User: What chemical problem does this site on the bacterial addiction module toxin RelE pose for an antibody Fv?

Target: MSRIVTFYKTIDGRCPIQYFLDSLPSKVTQKVTWILSLLEDLDVVPSSYFKKLVGTEEIWECRIQFGSNAYRIFCFFVDNSVIVLTHGFIKKSQKIPKYEIEKAEAYRRDFLERRKRHE

Starting Fv: VH: EVQLVESGGGLVKPGGSLRLSCAASGFDFSINRMNWVRQAPGKGLEWVGRIKSKAAGGPTDYAAPVKGRFTISRDDSKNTLYLQMNSLKSEDTAVYYCTTNIIGVRIWNGLAYWGQGTLVTVSS VL: QSVLTQPPSVSGAPGQRVTISCTGSSSNIGGGNYVYWYQQLPGTAPKLIIYGNSNRPSGVPDRFSASKSGPSASLAITGLQAEDEADYYCQSDDDSLGDAPVFGTGTKVTVL

This is the structural model for those sequences.
């Protein structure tokens, strides 16, 4: 079973994940795109790359290690076949900031509410 | 359908100025980085410069031969990319292409879409 | 300044295979940066035919293929056809130039 990876956009058309990716060096974006292809192609993605975030409303993290930097991209599933990327950040400490989790949850709620109105 | 249409090319004397425009449609212009690439008659492709999205701060980067003389800007409300060319030299004679990489999962830095180009001739 | 080196020309008869080399340095292809290939038909804008070293966009025939090894990349055209007569460019990003695109010198493919 293959999945589709897509980008969350705000109601006014901004794309937080796109802005994050634009800020990264080319080699980092190469690794990001490789990891995202694993999400599309593999039934089970190793937890070193992709893991559910405990204590959340179904937020998952895409985990990218490059050199001394740890990058995170938050995402969620729709209908078990679509993965929606919300945003990304550089992990500065061992603990993920609460603000980043709250942001991903808010983006997910916005996406699902708008999709429901469309149906 | 993605479309990029350049305009503003023409004949200009050395030392002169010219402003190129690129009208974009068929994609979300505001979130995509944009590039200028040029090709002198009978020669290869040469990257001129790039502007990133305004959310990324709108940074610009330029090839060494044009740094300080050319300025890239964008107007996201008009879906338009600009190239201001000052202090033009005969070696700036080329077809100028507007290009972009539309972000998909696997095409990050490839120049997926190109305009048909606009000719700039710098001649006395 | 960094450029990617390509042969100026290659030729083949219809139905034959031709290959185009693209050699960079440790700051671009040799450093692991992706390679892209463009076809430019006479009088037209370049068209992306290979991305991410070896992938074809939709609509590009599978007789175009590409690979990368170390600082070098290669584009192969099998079953050469008259419409393949064009200029071909490789491209990568260069670490020493702030990840700016760098193009190859270009290769003219002639169909005999």
């Amino acid at each position: 079973m293959s999945r589709i990876v897509t980008f969350y956009k705000t109601i006014d058309g901004r794309c937080p994940i796109q802005y994050f990716l634009d800020s990264l060096p080319s080699k980092v974006t190469q690794k990001v795109t490789w990891i995202l292809s694993l999400l599309e192609d593999l039934d089970v993605v190793p937890s070193s790359y992709f893991k559910k975030l405990v204590g959340t409303e179904e937020i998952w993290e895409c985990r990218i290690q490059f050199g001394s930097n740890a990058y995170r991209i938050f995402c969620f599933f729709v209908d078990n076949s679509v993965i929606v990327l919300t945003h990304g950040f550089i992990k500065k400490s061992q603990k993920i900031p609460k603000y980043e989790i709250e942001k991903a949850e808010a983006y997910r709620r916005d996406f699902l509410e708008r999709r429901k109105r469309h149906e | 359908e993605v479309q990029l249409v350049e305009s503003g090319g023409g004949l200009v004397k050395p030392g002169g100025s010219l402003r190129l425009s690129c009208a974009a449609s068929g994609f979300d212009f505001s979130i995509n980085r944009m590039n200028w690439v040029r090709q002198a008659p009978g020669k290869g492709l040469e990257w001129v410069g790039r502007i990133k999205s305004k959310a990324a701060g709108g940074p610009t980067d330029y090839a060494a031969p044009v740094k300080g003389r050319f300025t890239i800007s964008r107007d996201d409300s008009k879906n338009t990319l600009y190239l201001q060319m000052n202090s033009l030299k005969s070696e700036d004679t080329a077809v100028y292409y507007c290009t972009t990489n539309i972000i998909g999962v696997r095409i990050w830095n490839g120049l997926a879409y190109w305009g048909q180009g606009t000719l700039v001739t710098v001649s006395s | 300044q960094s450029v990617l080196t390509q042969p100026p020309s290659v030729s083949g008869a219809p139905g034959q295979r031709v290959t185009i080399s693209c050699t960079g340095s440790s700051s671009n292809i040799g450093g692991g940066n992706y390679v892209y290939w463009y076809q430019q038909l006479p009088g037209t804008a370049p068209k992306l035919i290979i991305y991410g070293n070896s992938n074809r966009p939709s609509g590009v025939p599978d007789r175009f293929s590409a690979s990368k090894s170390g600082p070098s990349a290669s584009l192969a055209i099998t079953g050469l056809q008259a419409e393949d007569e064009a200029d071909y460019y490789c491209q990568s990003d260069d670490d020493s130039l702030g990840d700016a695109p760098v193009f190859g010198t270009g290769t003219k493919v002639t169909v005999l």

Advisor: The site is largely helical and mixes acidic, basic and hydrophobic side chains, so a binder has to satisfy polar groups while covering nonpolar patches. All structures and binding outcomes here are computed, not measured. H: and L: mark the binder's heavy and light chains, unprefixed residues are the target's, and numbering is sequential along each chain.

User: Does L:Y34W bind more tightly or more loosely than the starting Fv?

Advisor: More tightly, by prediction, so it becomes the parent sequence. Both rings lie against Q30, and this CDR-L1 position keeps its backbone hydrogen bond there. The larger indole may cover more surface, but the contacts show no clear gain, and the heavy chain loses packing on C15 and L21.

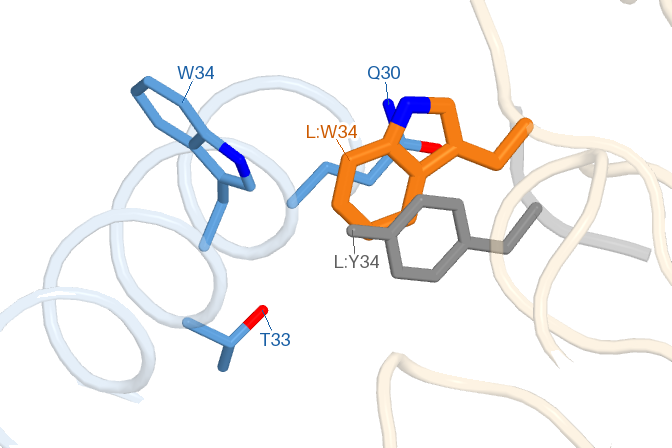
L:Y34W beside target Q30, T33 and W34, with the old side chain gray, the new one orange and the target blue. Only one of the repeated predictions is pictured each time, with dashes for its possible hydrogen bonds; a bond that most other predictions lack is treated as absent in the text.

User: Does H:D28T/H:A56N strengthen or weaken the complex?

Advisor: It strengthens the modelled complex greatly, and both replacements carry forward. In CDR-H2, alanine only rests on Y19 and D22, whereas asparagine hydrogen-bonds to D22 and the Y19 backbone. That plausibly outweighs losing the CDR-H1 salt bridge from H:D28 to K9 and the H:S53 bond to D22, though neither replacement is tested alone.

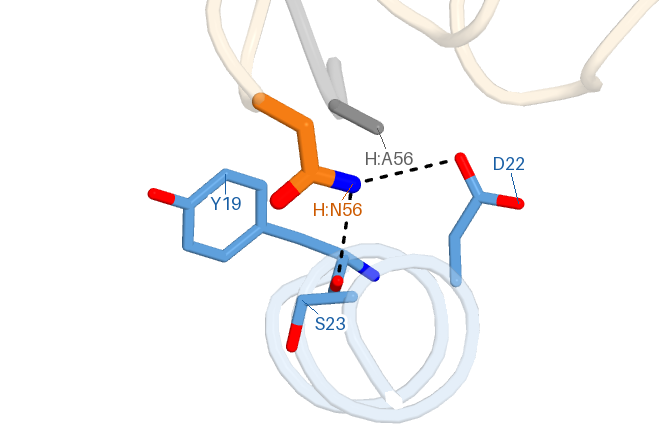
H:A56N with target Y19, D22 and S23.

User: What is the expected outcome of H:K52R/L:G32L?

Advisor: Probably diminished binding, so the parent sequence stays. Arginine at this CDR-H2 position still touches D22 but loses lysine's hydrogen bond to its backbone. The CDR-L1 leucine keeps the backbone bond to Q30 and adds packing on K27. Either replacement could be responsible.

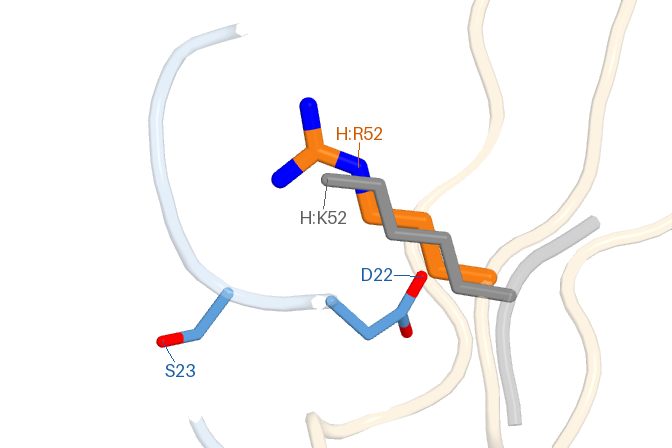
H:K52R with target D22 and S23.

User: Is H:I31N/L:D99V predicted to bind more strongly?

Advisor: No, it appears to bind far more weakly. In CDR-H1, isoleucine packs on C15 and Q18, while asparagine adds hydrogen bonds to Y19 and the G13 and C15 backbones. In CDR-L3, valine cannot make aspartate's bond to the S26 backbone. The new bonds may not repay the cost of burying an amide and losing that anchor.

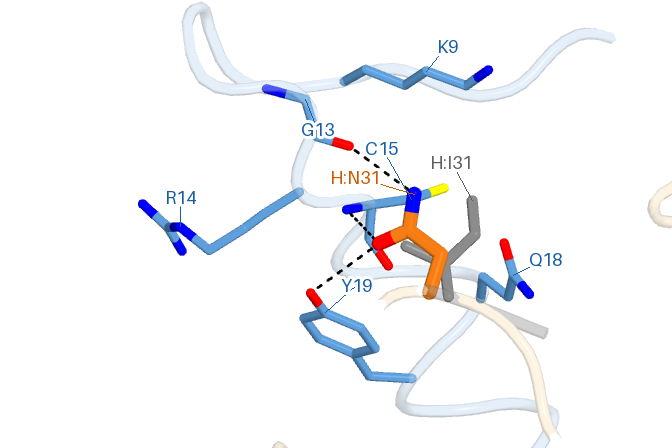
H:I31N with target G13, C15, Q18 and Y19.

User: Will H:N109F let the binder engage the target more strongly?

Advisor: No, about as strongly in the prediction, and it is not kept. The CDR-H3 asparagine hydrogen-bonds to T29, whereas phenylalanine finds no lasting contact. H:I107 gains packing on T33 and H:R106 loses its salt bridge to D41, so the changes may cancel.

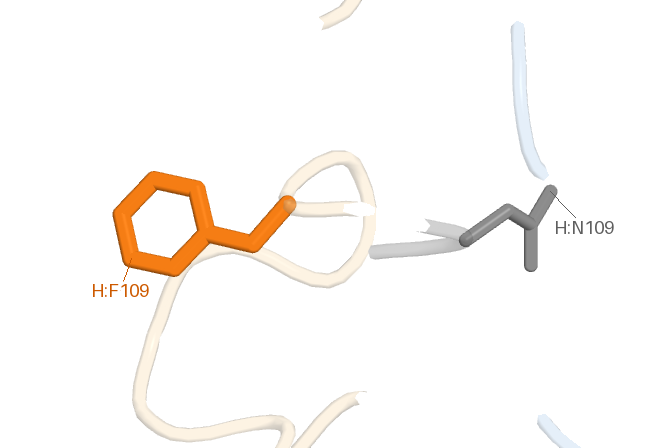
H:N109F, with the old binder laid onto the new pose and no target residue close enough to draw.

User: Does H:K52R/L:D95P bind more tightly or more loosely?

Advisor: More loosely, according to the model. Arginine again loses the bond to the D22 backbone, and proline removes the CDR-L3 salt bridge to K27. Both variants containing H:K52R fall behind, suggesting that lysine's compact tip fits better, although each includes a second replacement.

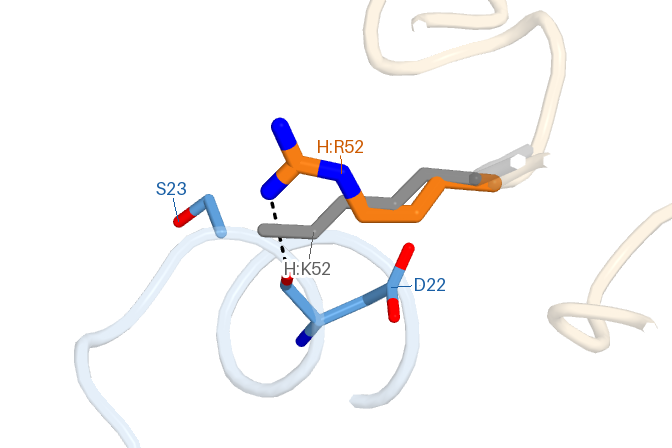
H:K52R with target D22 and S23.

User: Does H:I31S/H:N56G strengthen or weaken the complex?

Advisor: It is predicted to weaken it greatly. Serine still touches Q18 but loses isoleucine's packing on C15 and the backbone bond to Q18. Glycine gives up asparagine's bonds to Y19 and D22. H:S53 regains its bond to D22, apparently too little compensation for two shrunken side chains.

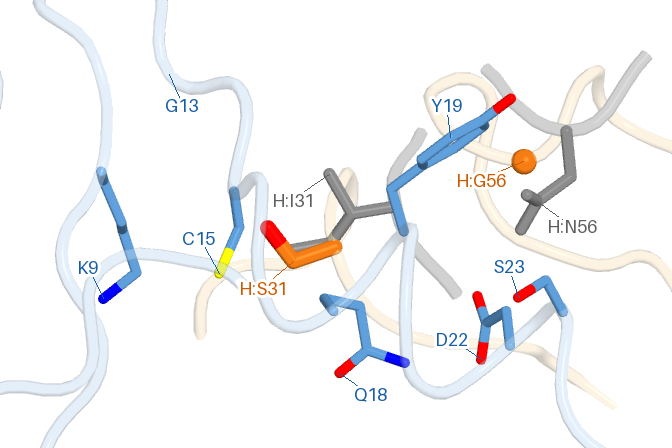
H:I31S/H:N56G with target C15, Q18, Y19 and D22.

User: What is the expected outcome of H:I103L/H:W108I?

Advisor: Probably unchanged binding, so the parent sequence stands. In CDR-H3, leucine keeps isoleucine's contact with Q18 and adds F7, while H:I108 touches T33 in place of tryptophan's L21 and T29. This looks like an even trade of hydrophobic contacts.

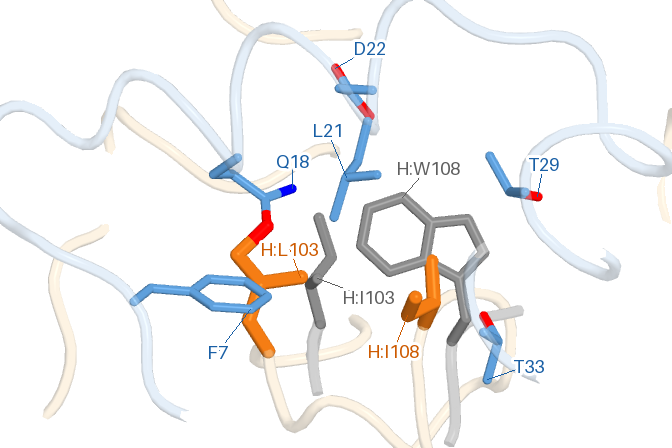
H:I103L/H:W108I with target F7, Q18, L21, T29 and T33.

User: Is H:A55F predicted to bind more strongly?

Advisor: No, it appears comparable and is not adopted. Alanine and phenylalanine both touch Y19 from CDR-H2, and H:K52 loses its packing on D22. The extra bulk seems to buy nothing.

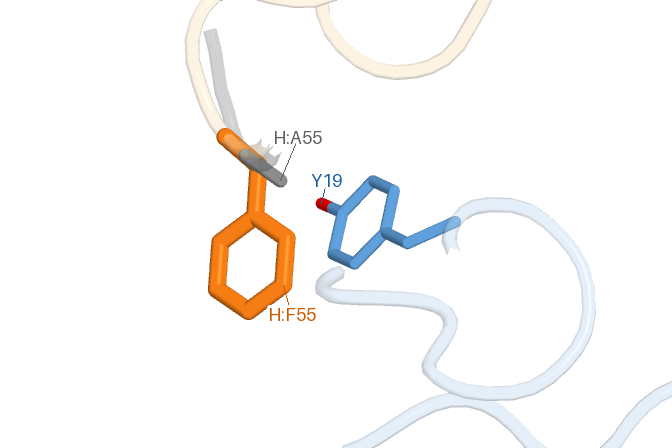
H:A55F with target Y19.

User: Will L:G31A/L:D99E let the binder engage more strongly?

Advisor: No, far less strongly in the prediction. The CDR-L1 alanine keeps glycine's backbone bond to K27. Glutamate keeps aspartate's bond to the S26 backbone and reaches P25, while L:D93 loses packing on S26. These small shifts do not explain so large a drop, though a longer acid or an added methyl could strain the loops.

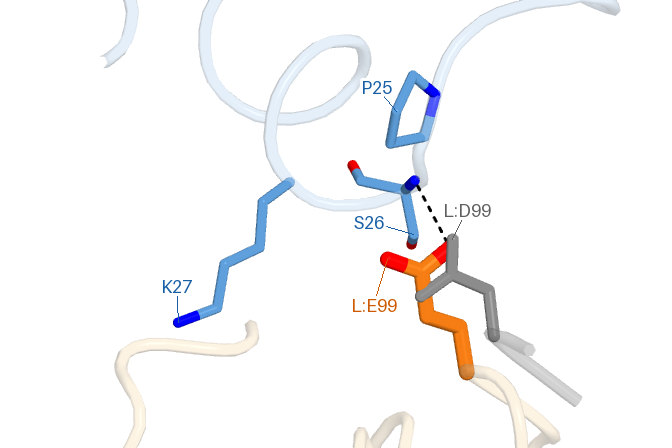
L:D99E with target P25, S26 and K27.

User: Does H:W108F/L:D93H bind more tightly or more loosely?

Advisor: More loosely, as modelled. Phenylalanine keeps tryptophan's contact with L21 but loses T29. In CDR-L3, histidine touches S26 without aspartate's hydrogen bond, although L:D99 gains one there. Either loss could matter.

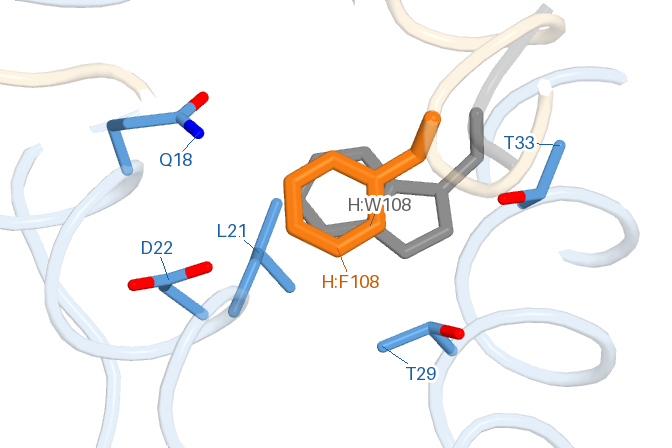
H:W108F with target L21, T29 and T33.

User: Does H:A55G/H:N109R strengthen or weaken the complex?

Advisor: It strengthens the predicted complex and becomes the parent sequence. Glycine only grazes Y19, where alanine packs, and H:K52 loses packing on D22. Arginine swaps asparagine's bond to T29 for one to the L24 backbone. Its long, charged side chain plausibly suits exposed carbonyls near a helix end, but glycine may also contribute.

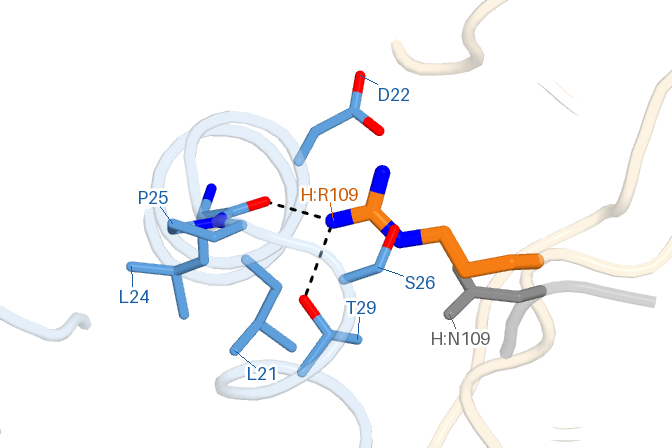
H:N109R with target L21, D22, L24 and T29.

User: What is the expected outcome of H:R33W/H:R106L?

Advisor: Probably diminished binding. In CDR-H1, tryptophan still hydrogen-bonds to D22 but cannot replace arginine's salt bridge. In CDR-H3, leucine trades the E40 salt bridge for packing on L36. Removing two charges that face acids likely costs more than the packing returns.

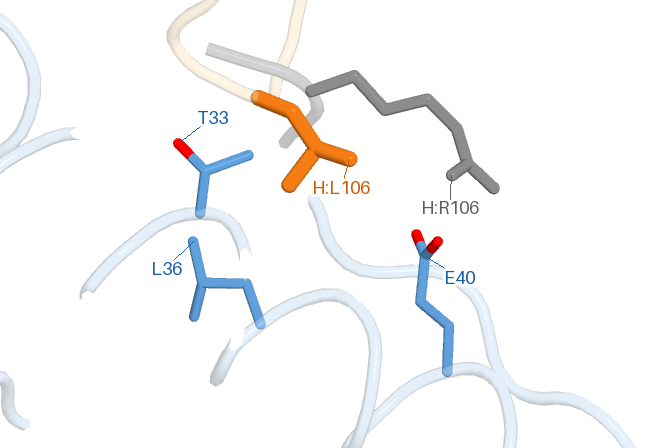
H:R106L with target T33, L36 and E40.

User: Is H:I103L/H:W108Y predicted to bind more strongly?

Advisor: Yes, it appears to, and both replacements are kept. Leucine loses isoleucine's contacts with F7 and Q18, while tyrosine packs on T33, where this parent's tryptophan has no lasting contact. H:V105, H:R106 and H:I107 gain packing on F7, T33 and V32 respectively, suggesting that CDR-H3 settles better overall. The earlier H:I103L variant has a different parent, so tyrosine cannot take sole credit.

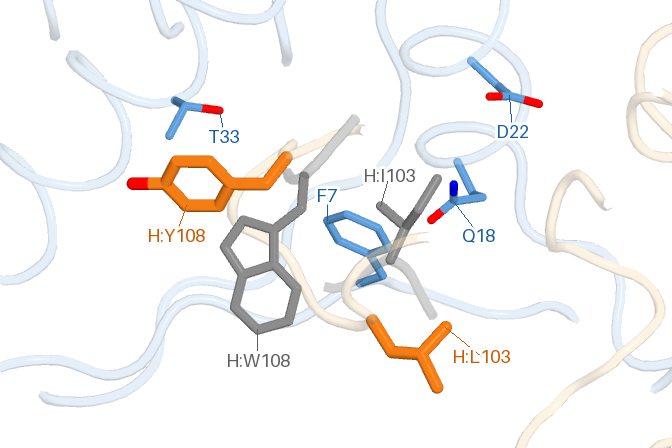
H:I103L/H:W108Y with target F7, Q18 and T33.

User: Will H:G110A let the binder engage more strongly?

Advisor: No, less strongly by prediction. Neither residue holds a contact with the target, yet packing on D22, Y19 and F7 is lost elsewhere, while H:Y108 gains T29. Glycine may permit a CDR-H3 shape that a methyl group disturbs.

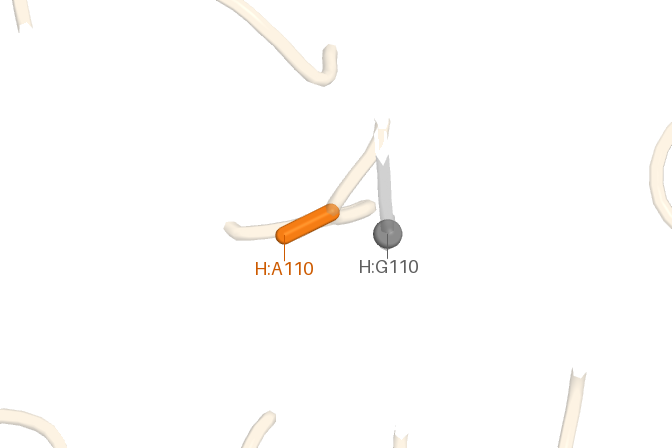
H:G110A, with no target residue close enough to draw.

User: Which design is best overall?

Advisor: The one carrying L:Y34W/H:D28T/H:A55G/H:A56N/H:I103L/H:W108Y/H:N109R. It is predicted to bind far better than the starting Fv, with a confidently modelled interface.

Final Fv: VH: EVQLVESGGGLVKPGGSLRLSCAASGFTFSINRMNWVRQAPGKGLEWVGRIKSKGNGGPTDYAAPVKGRFTISRDDSKNTLYLQMNSLKSEDTAVYYCTTNILGVRIYRGLAYWGQGTLVTVSS VL: QSVLTQPPSVSGAPGQRVTISCTGSSSNIGGGNWVYWYQQLPGTAPKLIIYGNSNRPSGVPDRFSASKSGPSASLAITGLQAEDEADYYCQSDDDSLGDAPVFGTGTKVTVL

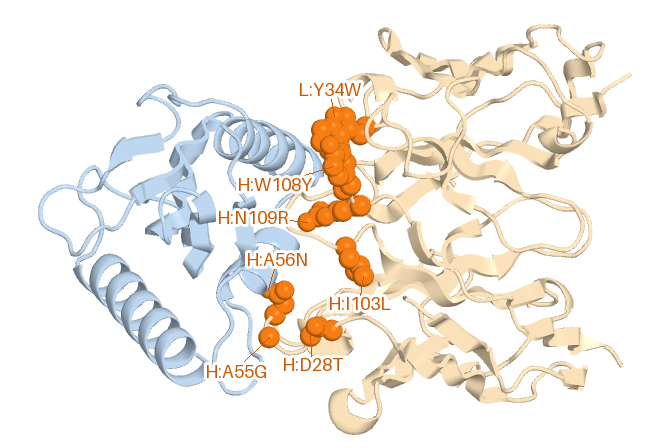
The final complex, with the target pale blue, the binder pale orange and side chains that differ from the start as orange spheres.

User: What does this target want from a binder?

Advisor: The predictions favor hydrogen-bond donors along the stretch from Y19 to L24: H:R33, H:K52, H:N56 and H:R109 all reach its backbone, and H:R33 also pairs with D22. They favor another positive charge, H:R106, opposite E40, and short acids at L:D93, L:D95 and L:D99 facing S26 and K27.

Hydrophobic packing completes the interface, with H:I31 on C15, Q18 and Y19, H:V105 on the V5 to F7 strand, H:I107 on L21 and V32, and the rings of H:Y108 and L:W34 around T33 and Q30.

The predictions argue against removing those charges, lengthening H:K52 or L:D99, and making H:I31 polar, though these lessons come from paired replacements. The clearest single warning is against adding a side chain at H:G110.